Client: Which surface does this minibinder cover on its target, an SMI1/KNR4 family (SUKH-1) protein from Allokutzneria?

The target sequence: MRAPATARELLPPATEADVRAAERALGRRLPKELHDWWASCGGGLHPVLPHGYIPYRPVGSVSAWREWSRRHATGPQADVPAGSPGAGWHPWFVPIATDGGDHDLVVDLRPGPLHGCLFAFSHTWGVAHPPEWEGLAALLGGVADALETGGRIGRYHPATTRGGMLIWKL

The starting binder sequence: MSFEEGLKALRPEYEKLKAELARLEAGEDVDDLVKEAFKDEDGDDSEEAYKKKKATLKTMVKAGIAIYRIKAWQFGLN

Consultant: It covers a mostly helical surface where hydrophobic side chains lie among acidic ones, along with the target's N-terminal stretch. The 78-residue binder meets it mainly through its third helix. All structures and binding effects here are computed, and none is measured.

Client: What does the replacement I70E do to the binder?

Consultant: That variant ranks far worse than the start. Binder I70, on helix 3, rests against target L140, V143, A144 and L147, an entirely nonpolar patch. With glutamate there is no reliable model of the complex. The likely reason is that a carboxylate would have to shed its water there with no polar partner to compensate.

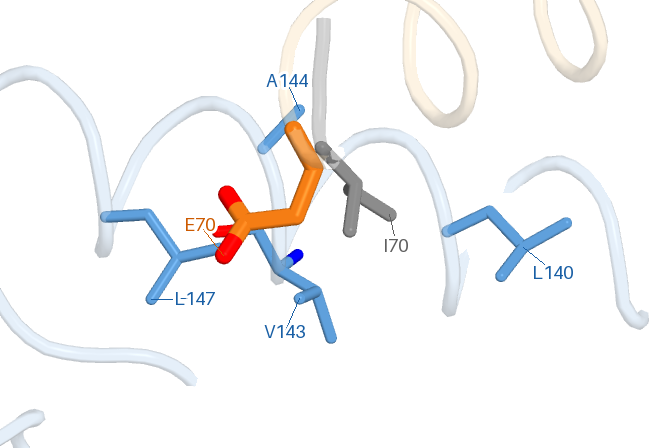
I70E laid onto the earlier design's pose, with the old side chain gray, the new one orange and target L140, V143, A144 and L147 blue. These views use one predicted model apiece and draw its polar contacts as dashes; only those that persist from model to model count as bonds in the text.

Client: And I70V, at the same position?

Consultant: Predicted affinity falls, though less steeply. Valine keeps the branched, hydrophobic character of isoleucine but is one carbon shorter. Its placement is also uncertain, so I can only infer that the target patch around L140 and L147 needs filling as well as nonpolar chemistry. The binder keeps I70.

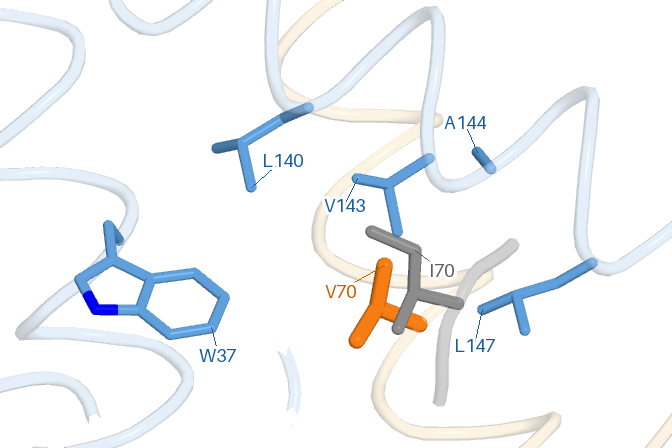
I70V with target W37, L140, V143, A144 and L147.

Client: How does G76I fare?

Consultant: It ranks worse than the start. Binder G76 lies in the loop after helix 3 and only grazes target R2, and the variant has no dependable pose. Such a faint contact doesn't explain the loss. Possibly the loop needs a backbone shape that glycine adopts easily and isoleucine resists.

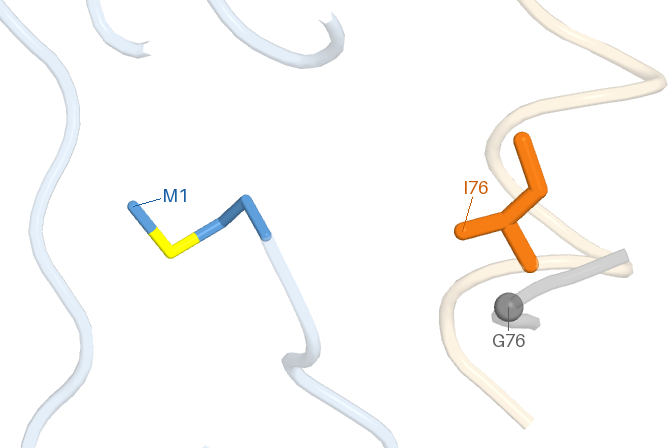
G76I with target M1.

Client: What about F75Y?

Consultant: It is predicted to be tolerated, without a gain, so F75 stays. Either ring, late in binder helix 3, lies against target A7, and the added hydroxyl seems neither to find a partner nor to get in the way.

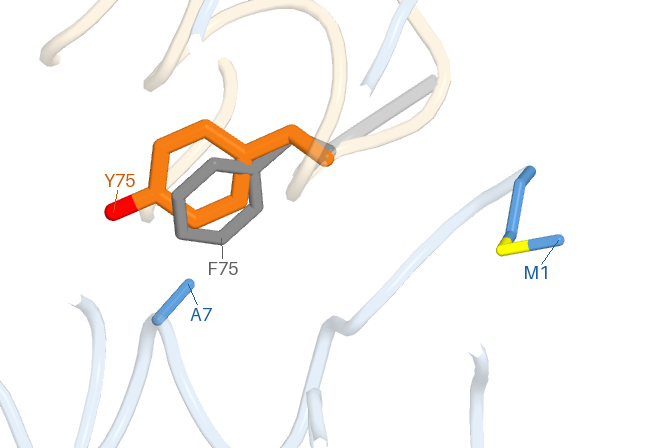
F75Y with target M1 and A7.

Client: What happens with R69N?

Consultant: The modelled interface deteriorates. Binder R69, on helix 3, leans on target A144 and E148 and forms salt bridges with target D145 and E148. The variant cannot be placed with confidence, but a short, neutral asparagine would be unable to supply that charge pairing. The start remains the best design so far.

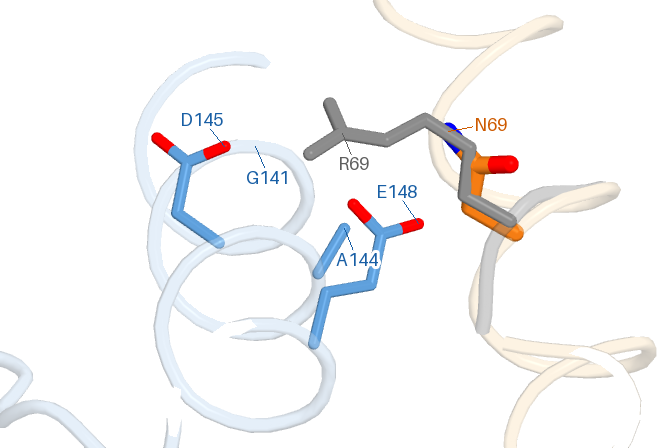
R69N laid onto the earlier design's pose, with target G141, A144, D145 and E148.

Client: And K71L?

Consultant: This ranks better and becomes the best design so far. Binder K71, on helix 3, donates a hydrogen bond to the backbone of target S40. Leucine gives that up and only brushes target L10 and S40, while binder Q74 gains contact with target T6. These light contacts don't fully explain the gain, though leucine may be easier to shield from water here than a charged lysine.

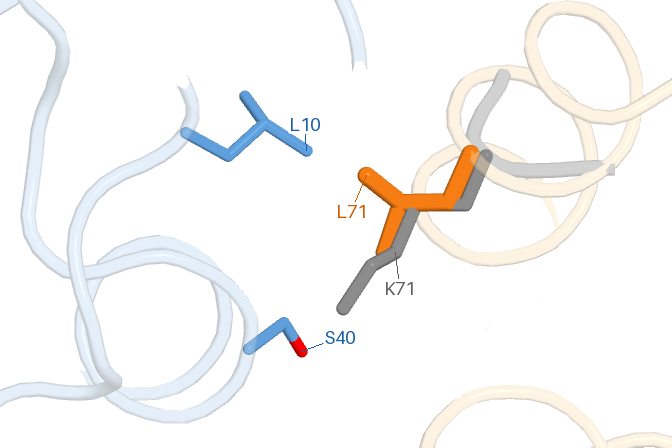
K71L with target L10 and S40.

Client: With K71L carried forward, what does R69K do?

Consultant: It is predicted to be very damaging, and R69 stays. Arginine's salt bridges to target D145 and E148 might look transferable to lysine, yet the variant yields no trustworthy pose. Since asparagine and lysine both lose, the site probably depends on arginine's reach and its broad, hydrogen-bonding guanidinium group, beyond positive charge alone.

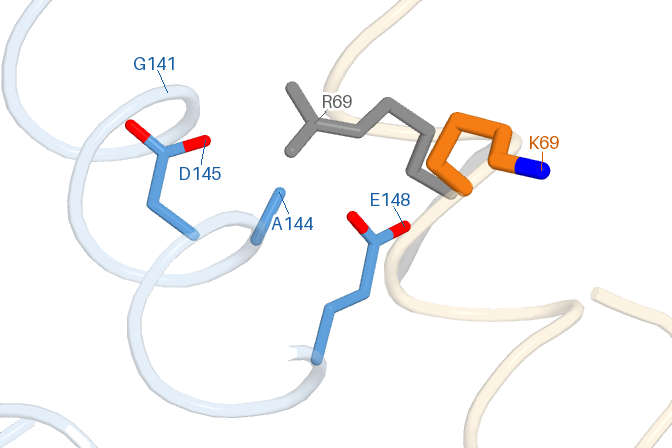
R69K laid onto the earlier design's pose, with target G141, A144, D145 and E148.

Client: How about F3M, in the binder's first helix?

Consultant: Predicted affinity rises, so F3M joins K71L. The phenylalanine sits against target L10, whereas methionine reaches target C41, and the contact between binder Q74 and target T6 disappears. A flexible hydrophobic chain may fit among these target loops more comfortably than a rigid ring.

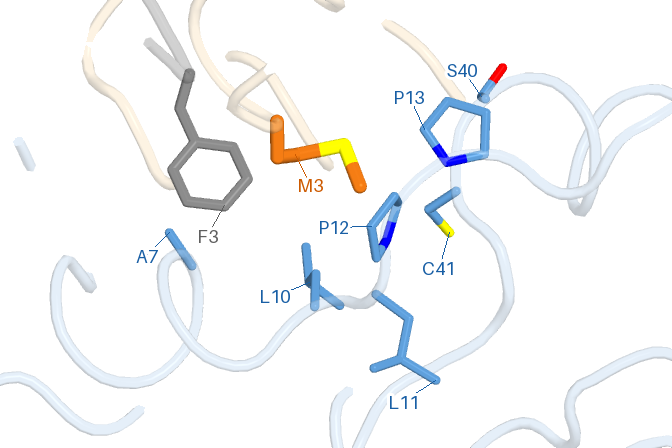
F3M with target A7, L10, L11, P12, P13, S40 and C41.

Client: What comes of A63Y?

Consultant: It ranks far worse than the best design so far. Binder A63, on helix 3, fits against target E33 and A137. Tyrosine instead meets target D36, W37, L136 and L140, and hydrogen-bonds to the backbone of D36 and W37. But the binder shifts, parting its M3 from target C41, its I67 from target D36 and its L71 from target S40. Alanine presumably lets the helix sit close, and the large ring makes its contacts at the expense of the overall fit.

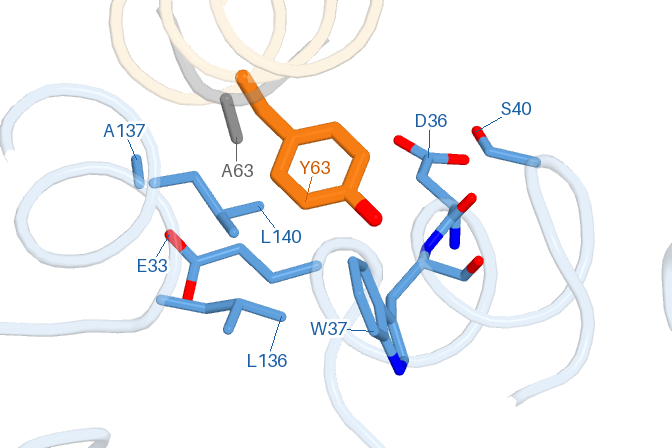
A63Y with target E33, D36, W37, L136, A137 and L140.

Client: And F75M?

Consultant: The ranking hardly moves, and F75 is retained. In this design, binder F75 touches target M1 and A7. Methionine keeps only A7, and binder N78 loses a hydrogen bond to target R2. Together with the tyrosine variant, this suggests that various sizeable, largely nonpolar side chains can cover A7.

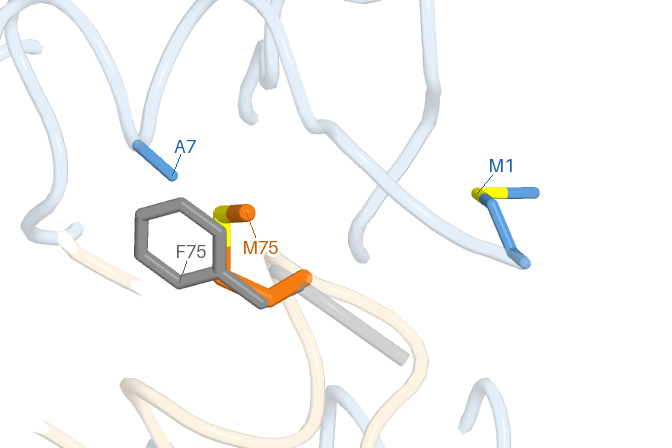
F75M with target M1 and A7.

Client: What is the prediction for E4T?

Consultant: It is predicted to be harmful, so E4 stays. Binder E4, on helix 1, makes only glancing contact with target M1, and threonine has no lasting contact at all. The interface offers little explanation. One possibility lies within the binder, since glutamate generally suits the first turn of a helix better than threonine.

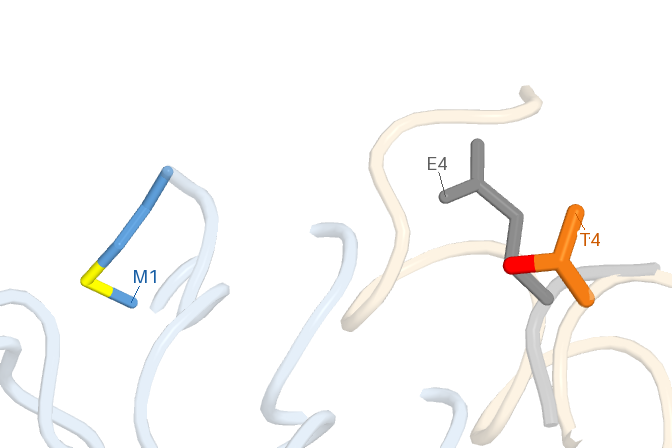
E4T with target M1.

Client: How does M60T compare?

Consultant: The modelled interface improves, and the best design so far is now F3M/M60T/K71L. At this helix 3 position, methionine and threonine both rest on target K32. Elsewhere, binder W73 loses touch with target L166, so the contacts don't account for the gain. A compact, partly polar side chain may simply sit well beside that lysine.

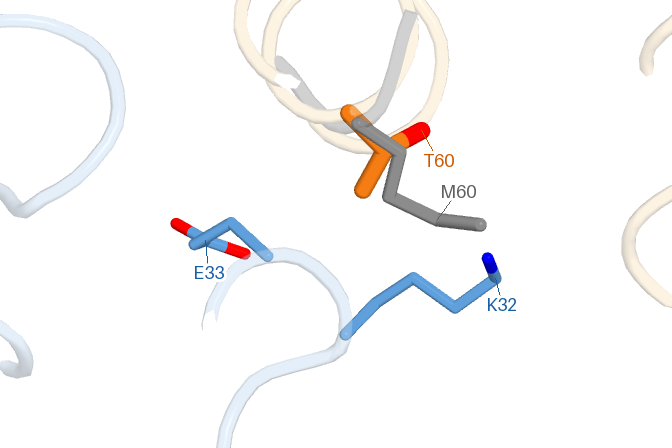
M60T with target K32 and E33.

Client: What about Q74I?

Consultant: It is predicted to be advantageous and is carried forward. Binder Q74, on helix 3, only skims target R2, A3, P4, T6, A7 and L166. Isoleucine settles against target T6, A7 and L10, and its backbone hydrogen-bonds to the backbone of target R2 and A3. Binder W73 regains target L166 while giving up its backbone bond to target R2 and its contact with target A3. The branched hydrocarbon probably gives the target's N-terminal stretch a firmer surface to lie against.

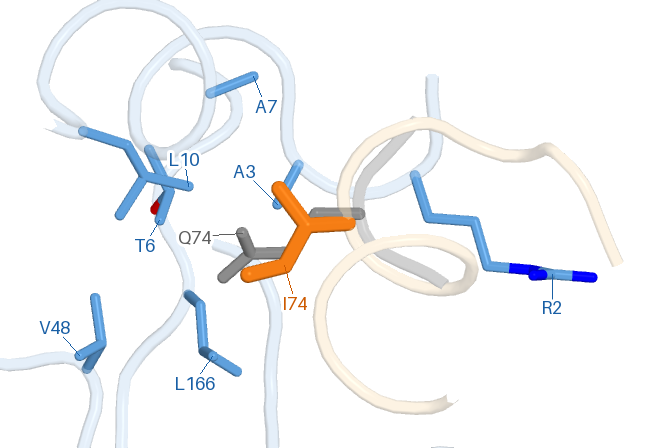
Q74I with target R2, A3, T6, A7, L10, V48 and L166.

Client: And I67Y?

Consultant: Predicted affinity falls, so I67 remains. On binder helix 3, it nestles against target D36, W37 and L140. Tyrosine keeps W37 but trades the others for target S40 and C41, with a hydrogen bond to the S40 backbone. Binder L71 loses those same residues, and binder A63 loses target E33. Binder W73 gains a backbone bond to target R2 and binder F75 reaches target L10, apparently without making up the difference. The ring seems to leave isoleucine's site and crowd a neighbour.

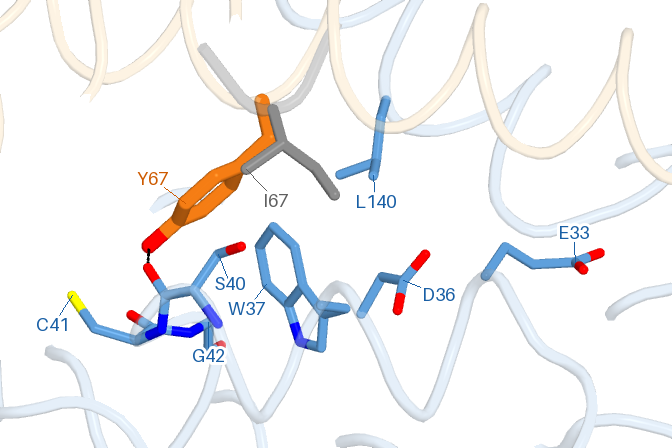
I67Y with target E33, D36, W37, S40, C41 and L140.

Client: Does K35N change anything?

Consultant: It ranks about the same and is not adopted. Position 35 is on binder helix 2, where neither lysine nor asparagine keeps any contact with the target, which fits the neutral result.

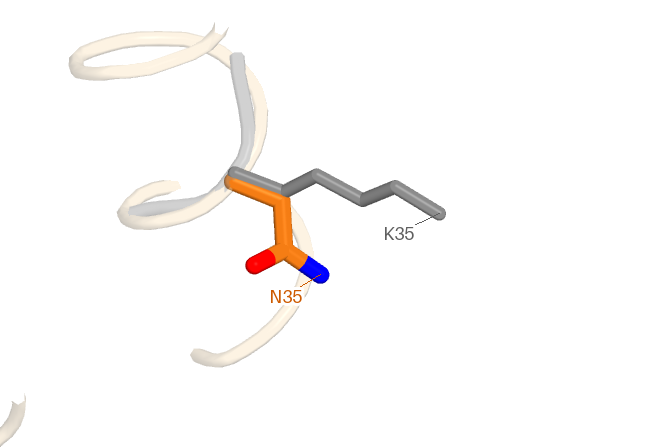
K35N, with no target residue close enough to be drawn.

Client: What does T60Q do?

Consultant: It is predicted to be harmless but no better, so T60 stays. Glutamine also lies against target K32, while binder F75 gains target L10 and binder L71 loses target C41. Glutamine is about as long as methionine, so threonine's advantage over methionine may owe more to polarity than to size.

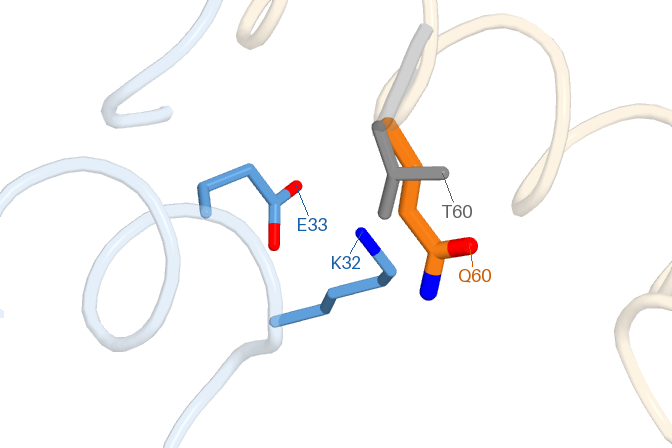
T60Q with target K32 and E33.

Client: And N78D, at the binder's C terminus?

Consultant: Predicted affinity is essentially unchanged, and N78 is kept. The asparagine hydrogen-bonds to target R2, including through backbone, while aspartate makes no persistent contact despite a charge opposite to arginine's. Bonds at a chain end, probably mobile and exposed to water, may contribute little.

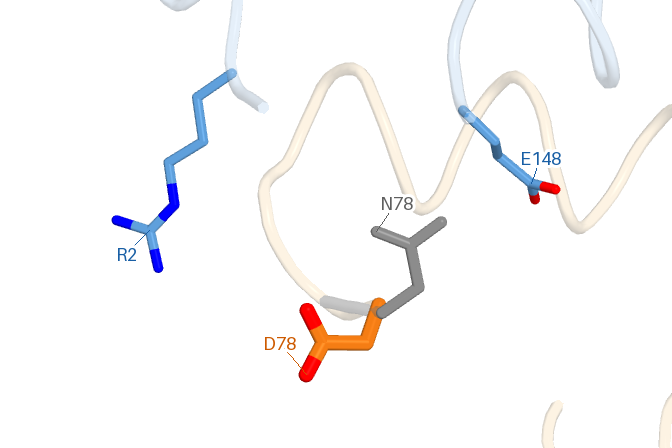
N78D with target R2 and E148.

Client: Which design is best overall?

Consultant: F3M/M60T/K71L/Q74I, which ranks far better than the start and has a confidently predicted interface.

Its sequence: MSMEEGLKALRPEYEKLKAELARLEAGEDVDDLVKEAFKDEDGDDSEEAYKKKKATLKTTVKAGIAIYRILAWIFGLN

In this complex, binder M3 lies against target L10 and P12, and binder L71 covers target S40 and C41, so a side chain's partners can change as other positions are replaced.

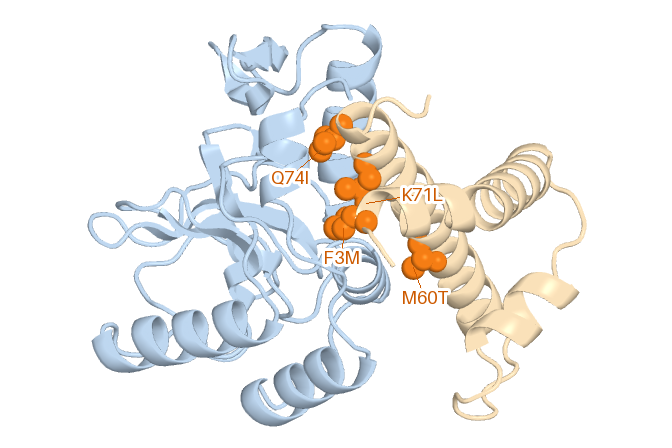
The whole final complex, with the target pale blue, the binder pale orange and the side chains that differ from the start as orange spheres.

Client: So what does this target want from a binder?

Consultant: The predictions favor a closely fitted, largely hydrophobic face on helix 3. Binder I70 fills the patch of target L140, V143, A144 and L147, binder I67 meets target W37 and L140, and a small alanine at 63 appears to let the helix sit close. Position 69 calls for arginine, paired with target D145 and E148. Binder W73 also lies against target L147 and E148, though no variant tests it.

Toward the target's N-terminal stretch and its S40 and C41, the predictions favor nonpolar, nonaromatic side chains on the binder: isoleucine at 74, leucine at 71 and methionine at 3. Beside target K32, they prefer neutral, polar threonine or glutamine at 60. Binder positions 35, 75 and 78 tolerate the replacements tried, while G76 and E4 are best left alone. The changes to avoid are a charged or shorter side chain at 70, the loss of arginine at 69, even to lysine, and a bulky ring at 63 or 67.